Side-chain swaps in a minibinder against antibiotic biosynthesis monooxygenase

The target is an antibiotic biosynthesis monooxygenase from Actinomycetes, or possibly one domain of it.

Target sequence: MSSIQRPVVRMWHGSVPVDQAEPFHRHLLANAIAEMRSIEGFLDATVLHRPEGDRVRITLLTTWAGSEAVRRYAGNDTDAARDYPGDDHFGLVPDPHVTHFELAYRLTEQTFPATSK

Starting binder sequence: SLEEFLKGYSDREAFSIIRNIIVALIAKEYGLSEDEEIDLSAELFQMSDDELIELFKEEIRKHQ

Predicted starting complex, target first:
Amino acid sequence: MSSIQRPVVRMWHGSVPVDQAEPFHRHLLANAIAEMRSIEGFLDATVLHRPEGDRVRITLLTTWAGSEAVRRYAGNDTDAARDYPGDDHFGLVPDPHVTHFELAYRLTEQTFPATSK
Amino acid sequence: SLEEFLKGYSDREAFSIIRNIIVALIAKEYGLSEDEEIDLSAELFQMSDDELIELFKEEIRKHQ
Repeated sequence: MSSIQRPVVRMWHGSVPVDQAEPFHRHLLANAIAEMRSIEGFLDATVLHRPEGDRVRITLLTTWAGSEAVRRYAGNDTDAARDYPGDDHFGLVPDPHVTHFELAYRLTEQTFPATSK
Repeated sequence: SLEEFLKGYSDREAFSIIRNIIVALIAKEYGLSEDEEIDLSAELFQMSDDELIELFKEEIRKHQ
């Protein structure tokens, strides 16, 4: 029996003051995403910023090979957000809960080679 | 000492501090870009606790 699970997308939200968006973004890359990159089954991450008045809303979408990979990162209470030392230095207001989705379809279209900068 | 420095921290907090110090020291020594620092952070997360502690001790010694 084939048991290849569909990838899982984990969605987290938070917000920071506008002047902290760039420093917090670097913090997020160097800590949360850096750890995720070390975990078997981590596939990719997308970080989204939306200005909302004097704050920026941040959405982190991460893709995992399956729910076991998510548990390797998040532990058994996978709906709880992970926090990182130093988060509060940036005025972060985190959502303490995350949402998971089954990845049903993804298309990435490449018009030109995108790897050179 | 390292034990005294880390005495008020949980293990997770302690290793976060250790990784940040290692990245700062190596980045200064080699002039790393921000992207290279982020990649180094990812590499440090792949190390065992013992390997990370040994690397930390080595980097502290170099910069004393």

Every structure and binding outcome described here is a computer prediction rather than a measurement.

1. Problem: What is the binding verdict on N20Q, in the binder's second helix?

Solution: Favorable, with stronger binding predicted. Asn20 only grazes the target's Asn31. Gln20 rests against it and hydrogen-bonds both to it and to the backbone of the target's Pro85, so the extra methylene probably brings the amide within reach of these partners. Elsewhere, the binder's Arg12, Ile17 and Ile38 gain contact with the target's Arg82, Pro85 and Ala30, respectively. This mutant becomes the baseline, the design that later mutants are built on and compared with.

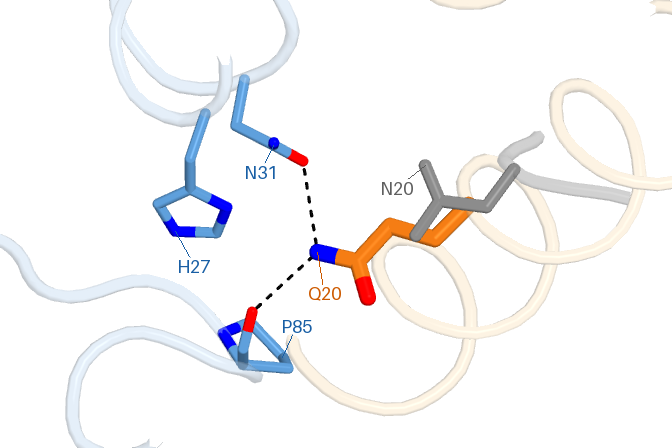
N20Q is shown near His27, Asn31 and Pro85, with the old side chain gray, the new one orange and target residues blue. Each close-up shows one of several predicted models, with close polar atoms joined by dashes; only those that persist from model to model count as bonds in the text.

2. Problem: Is I17Y, also in the second helix, a neutral change for binding?

Solution: No, it is predicted to be detrimental. Tyr17 lies against the target's Pro85 just as Ile17 does, but the binder loses its Arg12 contact with the target's Arg82 and its Ile38 contact with Ala30. The larger ring may nudge the binder out of position. Ile17 stays.

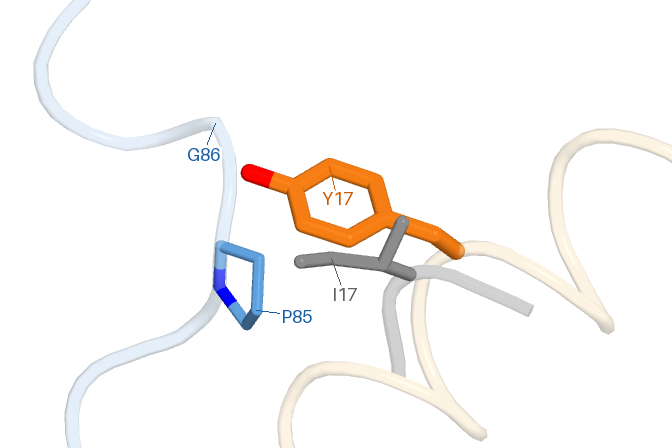
I17Y is shown with the target's Pro85 and Gly86.

3. Problem: Should we worry that E34R, in the binder's third helix, might wreck binding?

Solution: Some worry is justified, as binding is predicted to worsen. Glu34 lies along the target's Arg26 and forms a salt bridge with it. Arg34 keeps the contact but puts two positive charges together, which likely turns attraction into repulsion. Glu34 is kept.

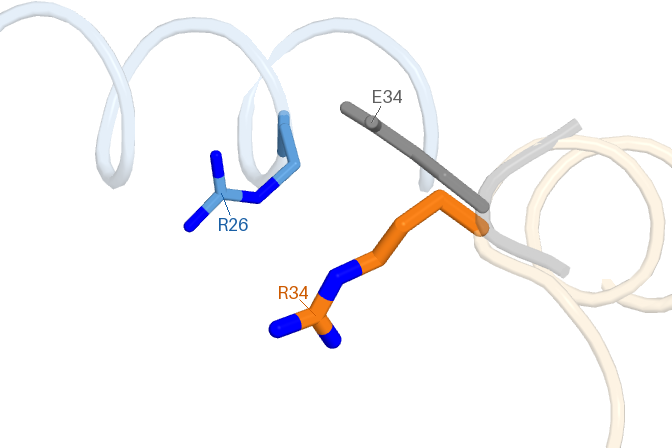
E34R is shown with the target's Arg26.

4. Problem: Does I38T, in the third helix, improve, impair or maintain binding?

Solution: It likely impairs it, by a large predicted margin. Ile38 nestles against Leu29 and Ala30 on a target helix, whereas the mutant cannot be placed reliably on the target. Threonine is smaller and more polar, so it probably covers this nonpolar patch poorly. Ile38 remains.

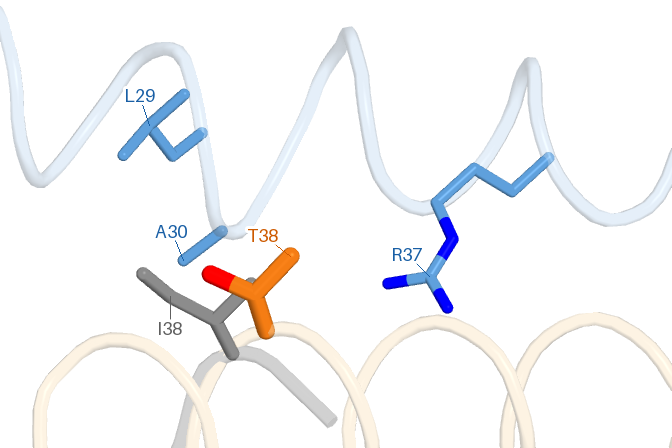
I38T is shown with the target's Leu29, Ala30 and Arg37.

5. Problem: Would F45I, farther along the third helix, make a stronger or weaker binder?

Solution: A much weaker one, according to the prediction. Phe45 lies across the target's Ala34 and Glu35, and with isoleucine no dependable bound arrangement emerges. Both side chains are hydrophobic, so the ring's breadth and flatness seem to matter. The swap is dropped.

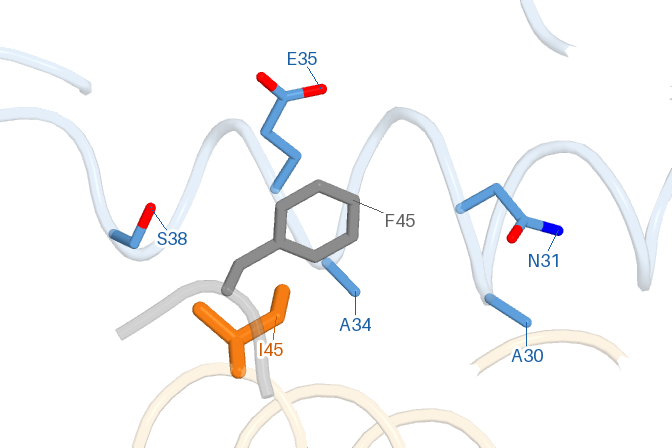
F45I is shown with the target's Ala30, Asn31, Ala34, Glu35 and Ser38.

6. Problem: Following F45A, how does the binder compare with the baseline?

Solution: It is predicted to bind far worse. A lone methyl group replaces the ring that covers the target's Ala34 and Glu35, and the binder's placement becomes uncertain. Alanine presumably leaves that surface bare. Phe45 stays.

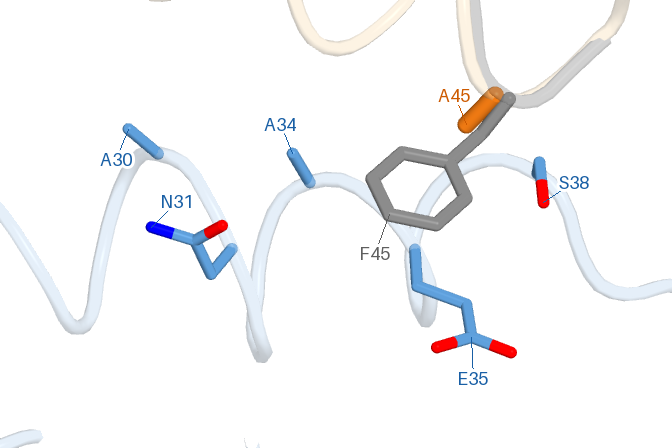
F45A is laid onto the baseline's pose, beside the target's Asn31, Ala34 and Glu35.

7. Problem: What is the verdict on Q20W?

Solution: Strongly unfavorable, with much weaker binding predicted. Gln20 hydrogen-bonds to the target's Asn31 and the Pro85 backbone, while the mutant has no trustworthy bound model. A rigid indole probably cannot reproduce the amide's bonds and may crowd the site. Gln20 is retained.

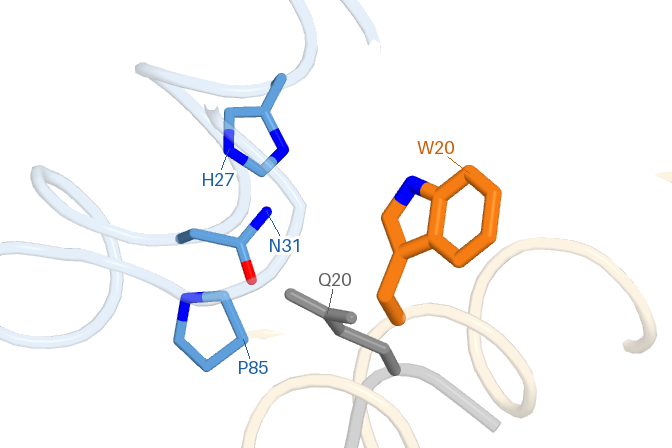
Q20W is shown with the target's His27, Asn31 and Pro85.

8. Problem: Is I17S neutral as far as binding goes?

Solution: No, the prediction is detrimental. Ile17 sits against the target's Pro85, which the short, polar Ser17 hardly reaches. Taken with the tyrosine mutant, this suggests a preference for a medium-sized nonpolar side chain. The baseline is unchanged.

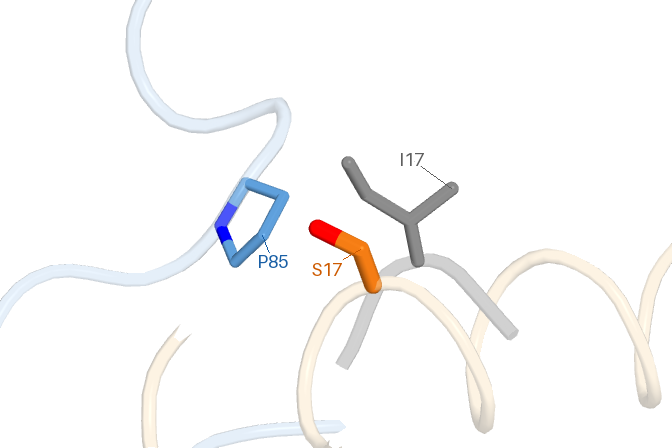
I17S is shown with the target's Pro85.

9. Problem: Is there reason to fear that R12Y, in the second helix, harms binding?

Solution: Yes, binding is predicted to worsen sharply. Arg12 leans on the target's Arg82 despite their like charges, and the tyrosine mutant finds no convincing placement. The baseline's contacts do not explain so large a loss. In the starting design, however, Arg12 forms a salt bridge with the target's Asp83 and a hydrogen bond to its backbone, so the charge may be useful. Arg12 stays.

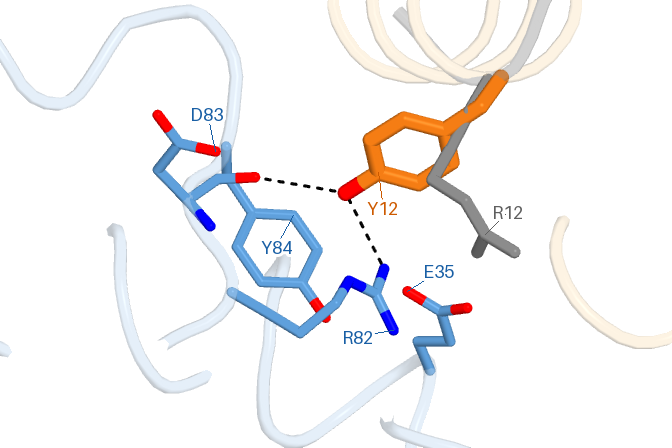
R12Y is shown with the target's Glu35, Arg82, Asp83 and Tyr84.

10. Problem: Would you estimate that S16P, in the second helix, improves, impairs or maintains binding?

Solution: It likely impairs it severely. Ser16 touches the target's Pro85, but with proline the modelled complex is unreliable. Proline lacks a backbone NH and may distort the helix that carries the binder's Arg12, Ile17 and Gln20. The swap is discarded.

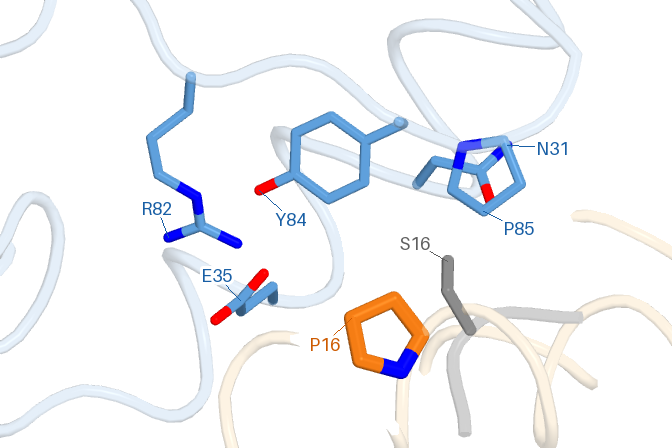
S16P is shown with the target's Asn31, Glu35, Arg82, Tyr84 and Pro85.

11. Problem: If A42W were made in the third helix, would the binder be stronger or weaker?

Solution: Far weaker, in the prediction. Ala42 sits against the target's Ala34, and the mutant has no credible docked position. There is probably too little room between the two helices for tryptophan. The baseline holds.

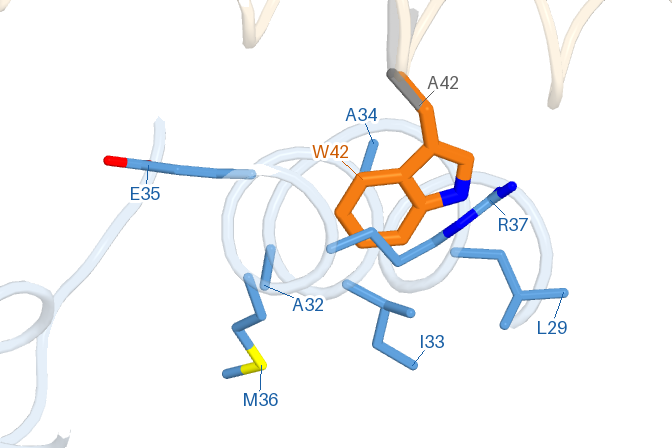
A42W is laid onto the baseline's pose, near the target's Ile33, Ala34, Glu35 and Arg37.

12. Problem: How does the F45H mutant compare with the baseline?

Solution: It is predicted to bind worse. Where Phe45 covers the target's Ala34 and Glu35, the contacts of His45 are unknown because its placement is uncertain. The loss is milder than with isoleucine or alanine, hinting that a flat ring helps, although this smaller, more polar one falls short. Phe45 is kept.

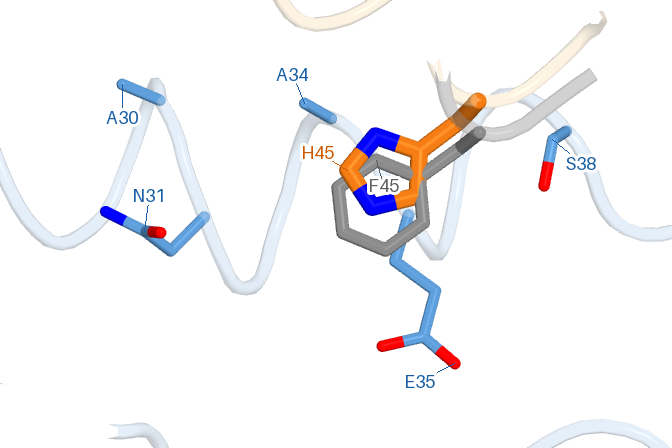
F45H is shown with the target's Asn31, Ala34, Glu35 and Ser38.

13. Problem: What is the binding verdict on A42V?

Solution: Favorable, with tighter binding expected. Ala42 touches only the target's Ala34, while Val42 also reaches Arg37. The gain comes even though the binder's Asp39 loses its salt bridge with Arg37. Valine plausibly fills a small space that cannot hold tryptophan. This mutant is the new baseline.

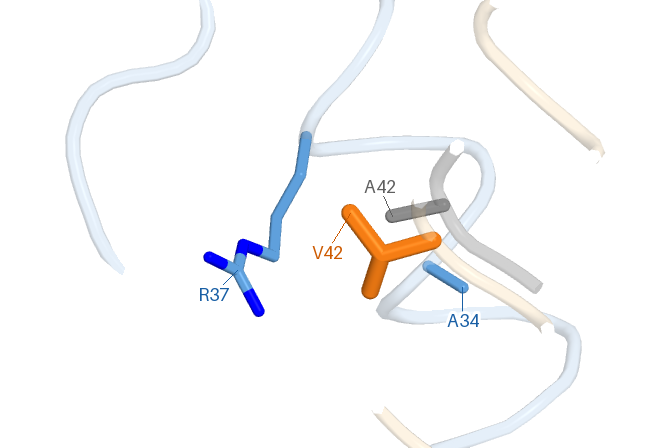
A42V is shown with the target's Ala34 and Arg37.

14. Problem: Is E37Q, in the third helix, a neutral change?

Solution: Yes, it is predicted to be about neutral. Neither the binder's Glu37 nor Gln37 makes lasting contact with the target, which probably explains why removing the charge matters little. The swap is not carried forward.

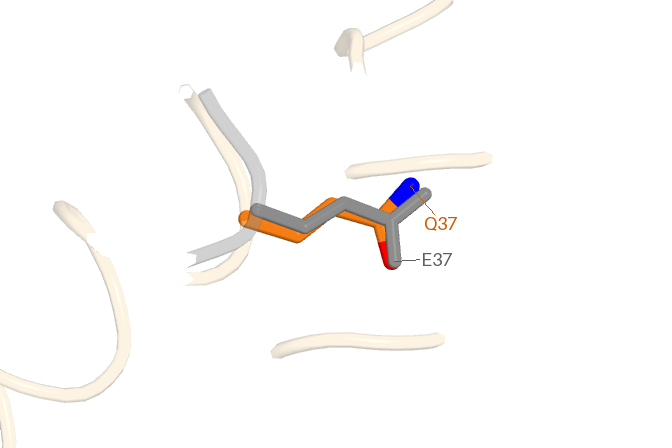
E37Q is shown, with no target residue close enough to be drawn.

15. Problem: With Val42 now in the baseline, should we worry about making F45A?

Solution: Yes, binding is again predicted to worsen greatly. Phe45 here touches the target's Asn31, Ala34 and Glu35, and the alanine mutant cannot be positioned with any certainty. The added bulk of Val42 apparently does not make up for the missing ring. Phe45 remains.

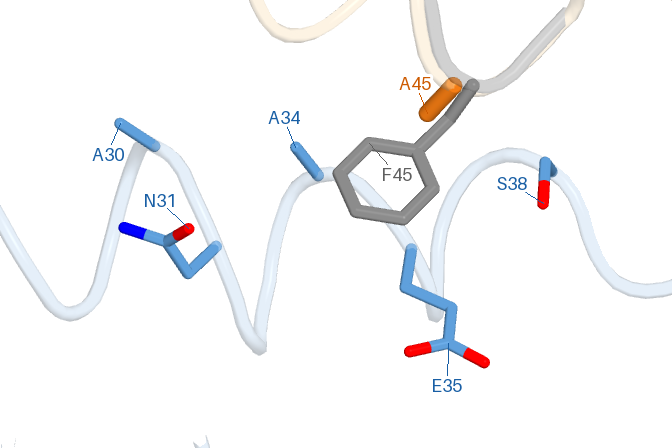
F45A is laid onto the Val42 baseline's pose, beside the target's Asn31, Ala34 and Glu35.

16. Problem: Does S16L improve, impair or maintain binding?

Solution: It likely improves it, and the predicted gain is large. Ser16 meets only Pro85 in the target's loop, whereas Leu16 lies against both Tyr84 and Pro85. Leucine probably buries more of these two rings and, unlike proline, suits a helix well. This mutant becomes the baseline.

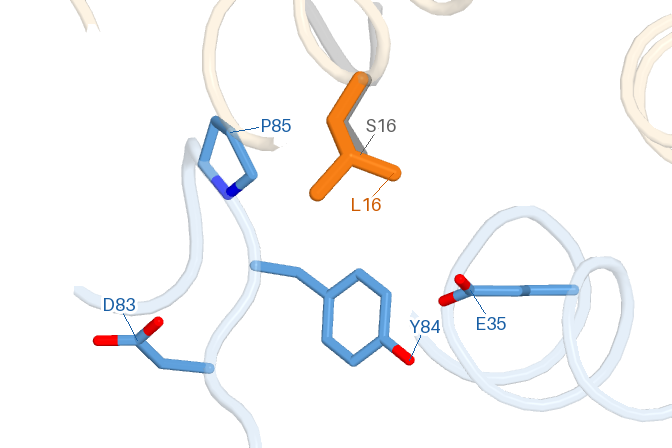
S16L is shown with the target's Glu35, Asp83, Tyr84 and Pro85.

17. Problem: Would you call the binder stronger or weaker after S41A, in the third helix?

Solution: Neither, as predicted binding is comparable to before. Ser41 touches the target's Ala30 and hydrogen-bonds to its backbone, and Ala41 keeps only the contact. The bond seems to add little overall, or alanine's liking for helices may offset its loss. Ser41 stays.

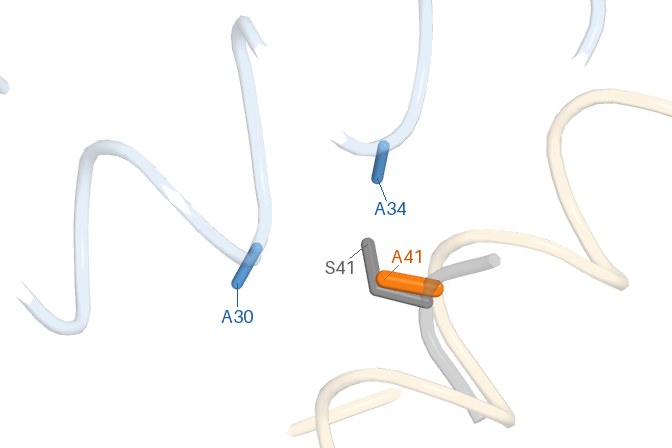
S41A is shown with the target's Ala30 and Ala34.

The best design is mutant 16, which carries N20Q, A42V and S16L. It is predicted to bind far better than the starting design, and its interface is modelled with confidence.

Final binder sequence: SLEEFLKGYSDREAFLIIRQIIVALIAKEYGLSEDEEIDLSVELFQMSDDELIELFKEEIRKHQ

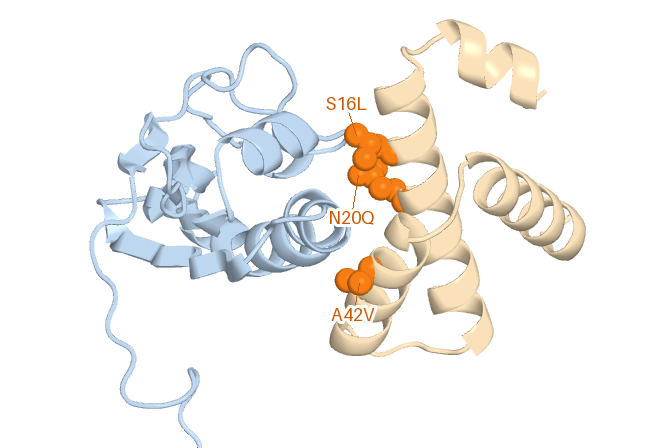
The final complex is shown with the target pale blue, the binder pale orange and the side chains that differ from the start as orange spheres.

The predictions favor a binder that engages both the target's loop from Arg82 to Pro85 and its helical stretch from Arg26 to Ser38. On the binder's second helix, they favor nonpolar Leu16 against the target's Tyr84 and Pro85, and medium-sized Ile17 against Pro85. The long amide of Gln20 links the target's Asn31 to the Pro85 backbone, and positive Arg12 pairs with Asp83 in the final model.

On the third helix, they favor acidic Glu34 opposite the target's Arg26, hydrophobic Ile38 on Leu29, compact Val42 on Ala34 and Arg37, and the nonpolar ring of Phe45 over Ala34 and Glu35. Binder position 41 accepts serine or alanine, and position 37 glutamate or glutamine.

The predictions argue against proline at binder position 16, tryptophan at 20 or 42, tyrosine at 12 or 17, a positive charge at 34, small polar side chains at 17 or 38, and every replacement tried for Phe45.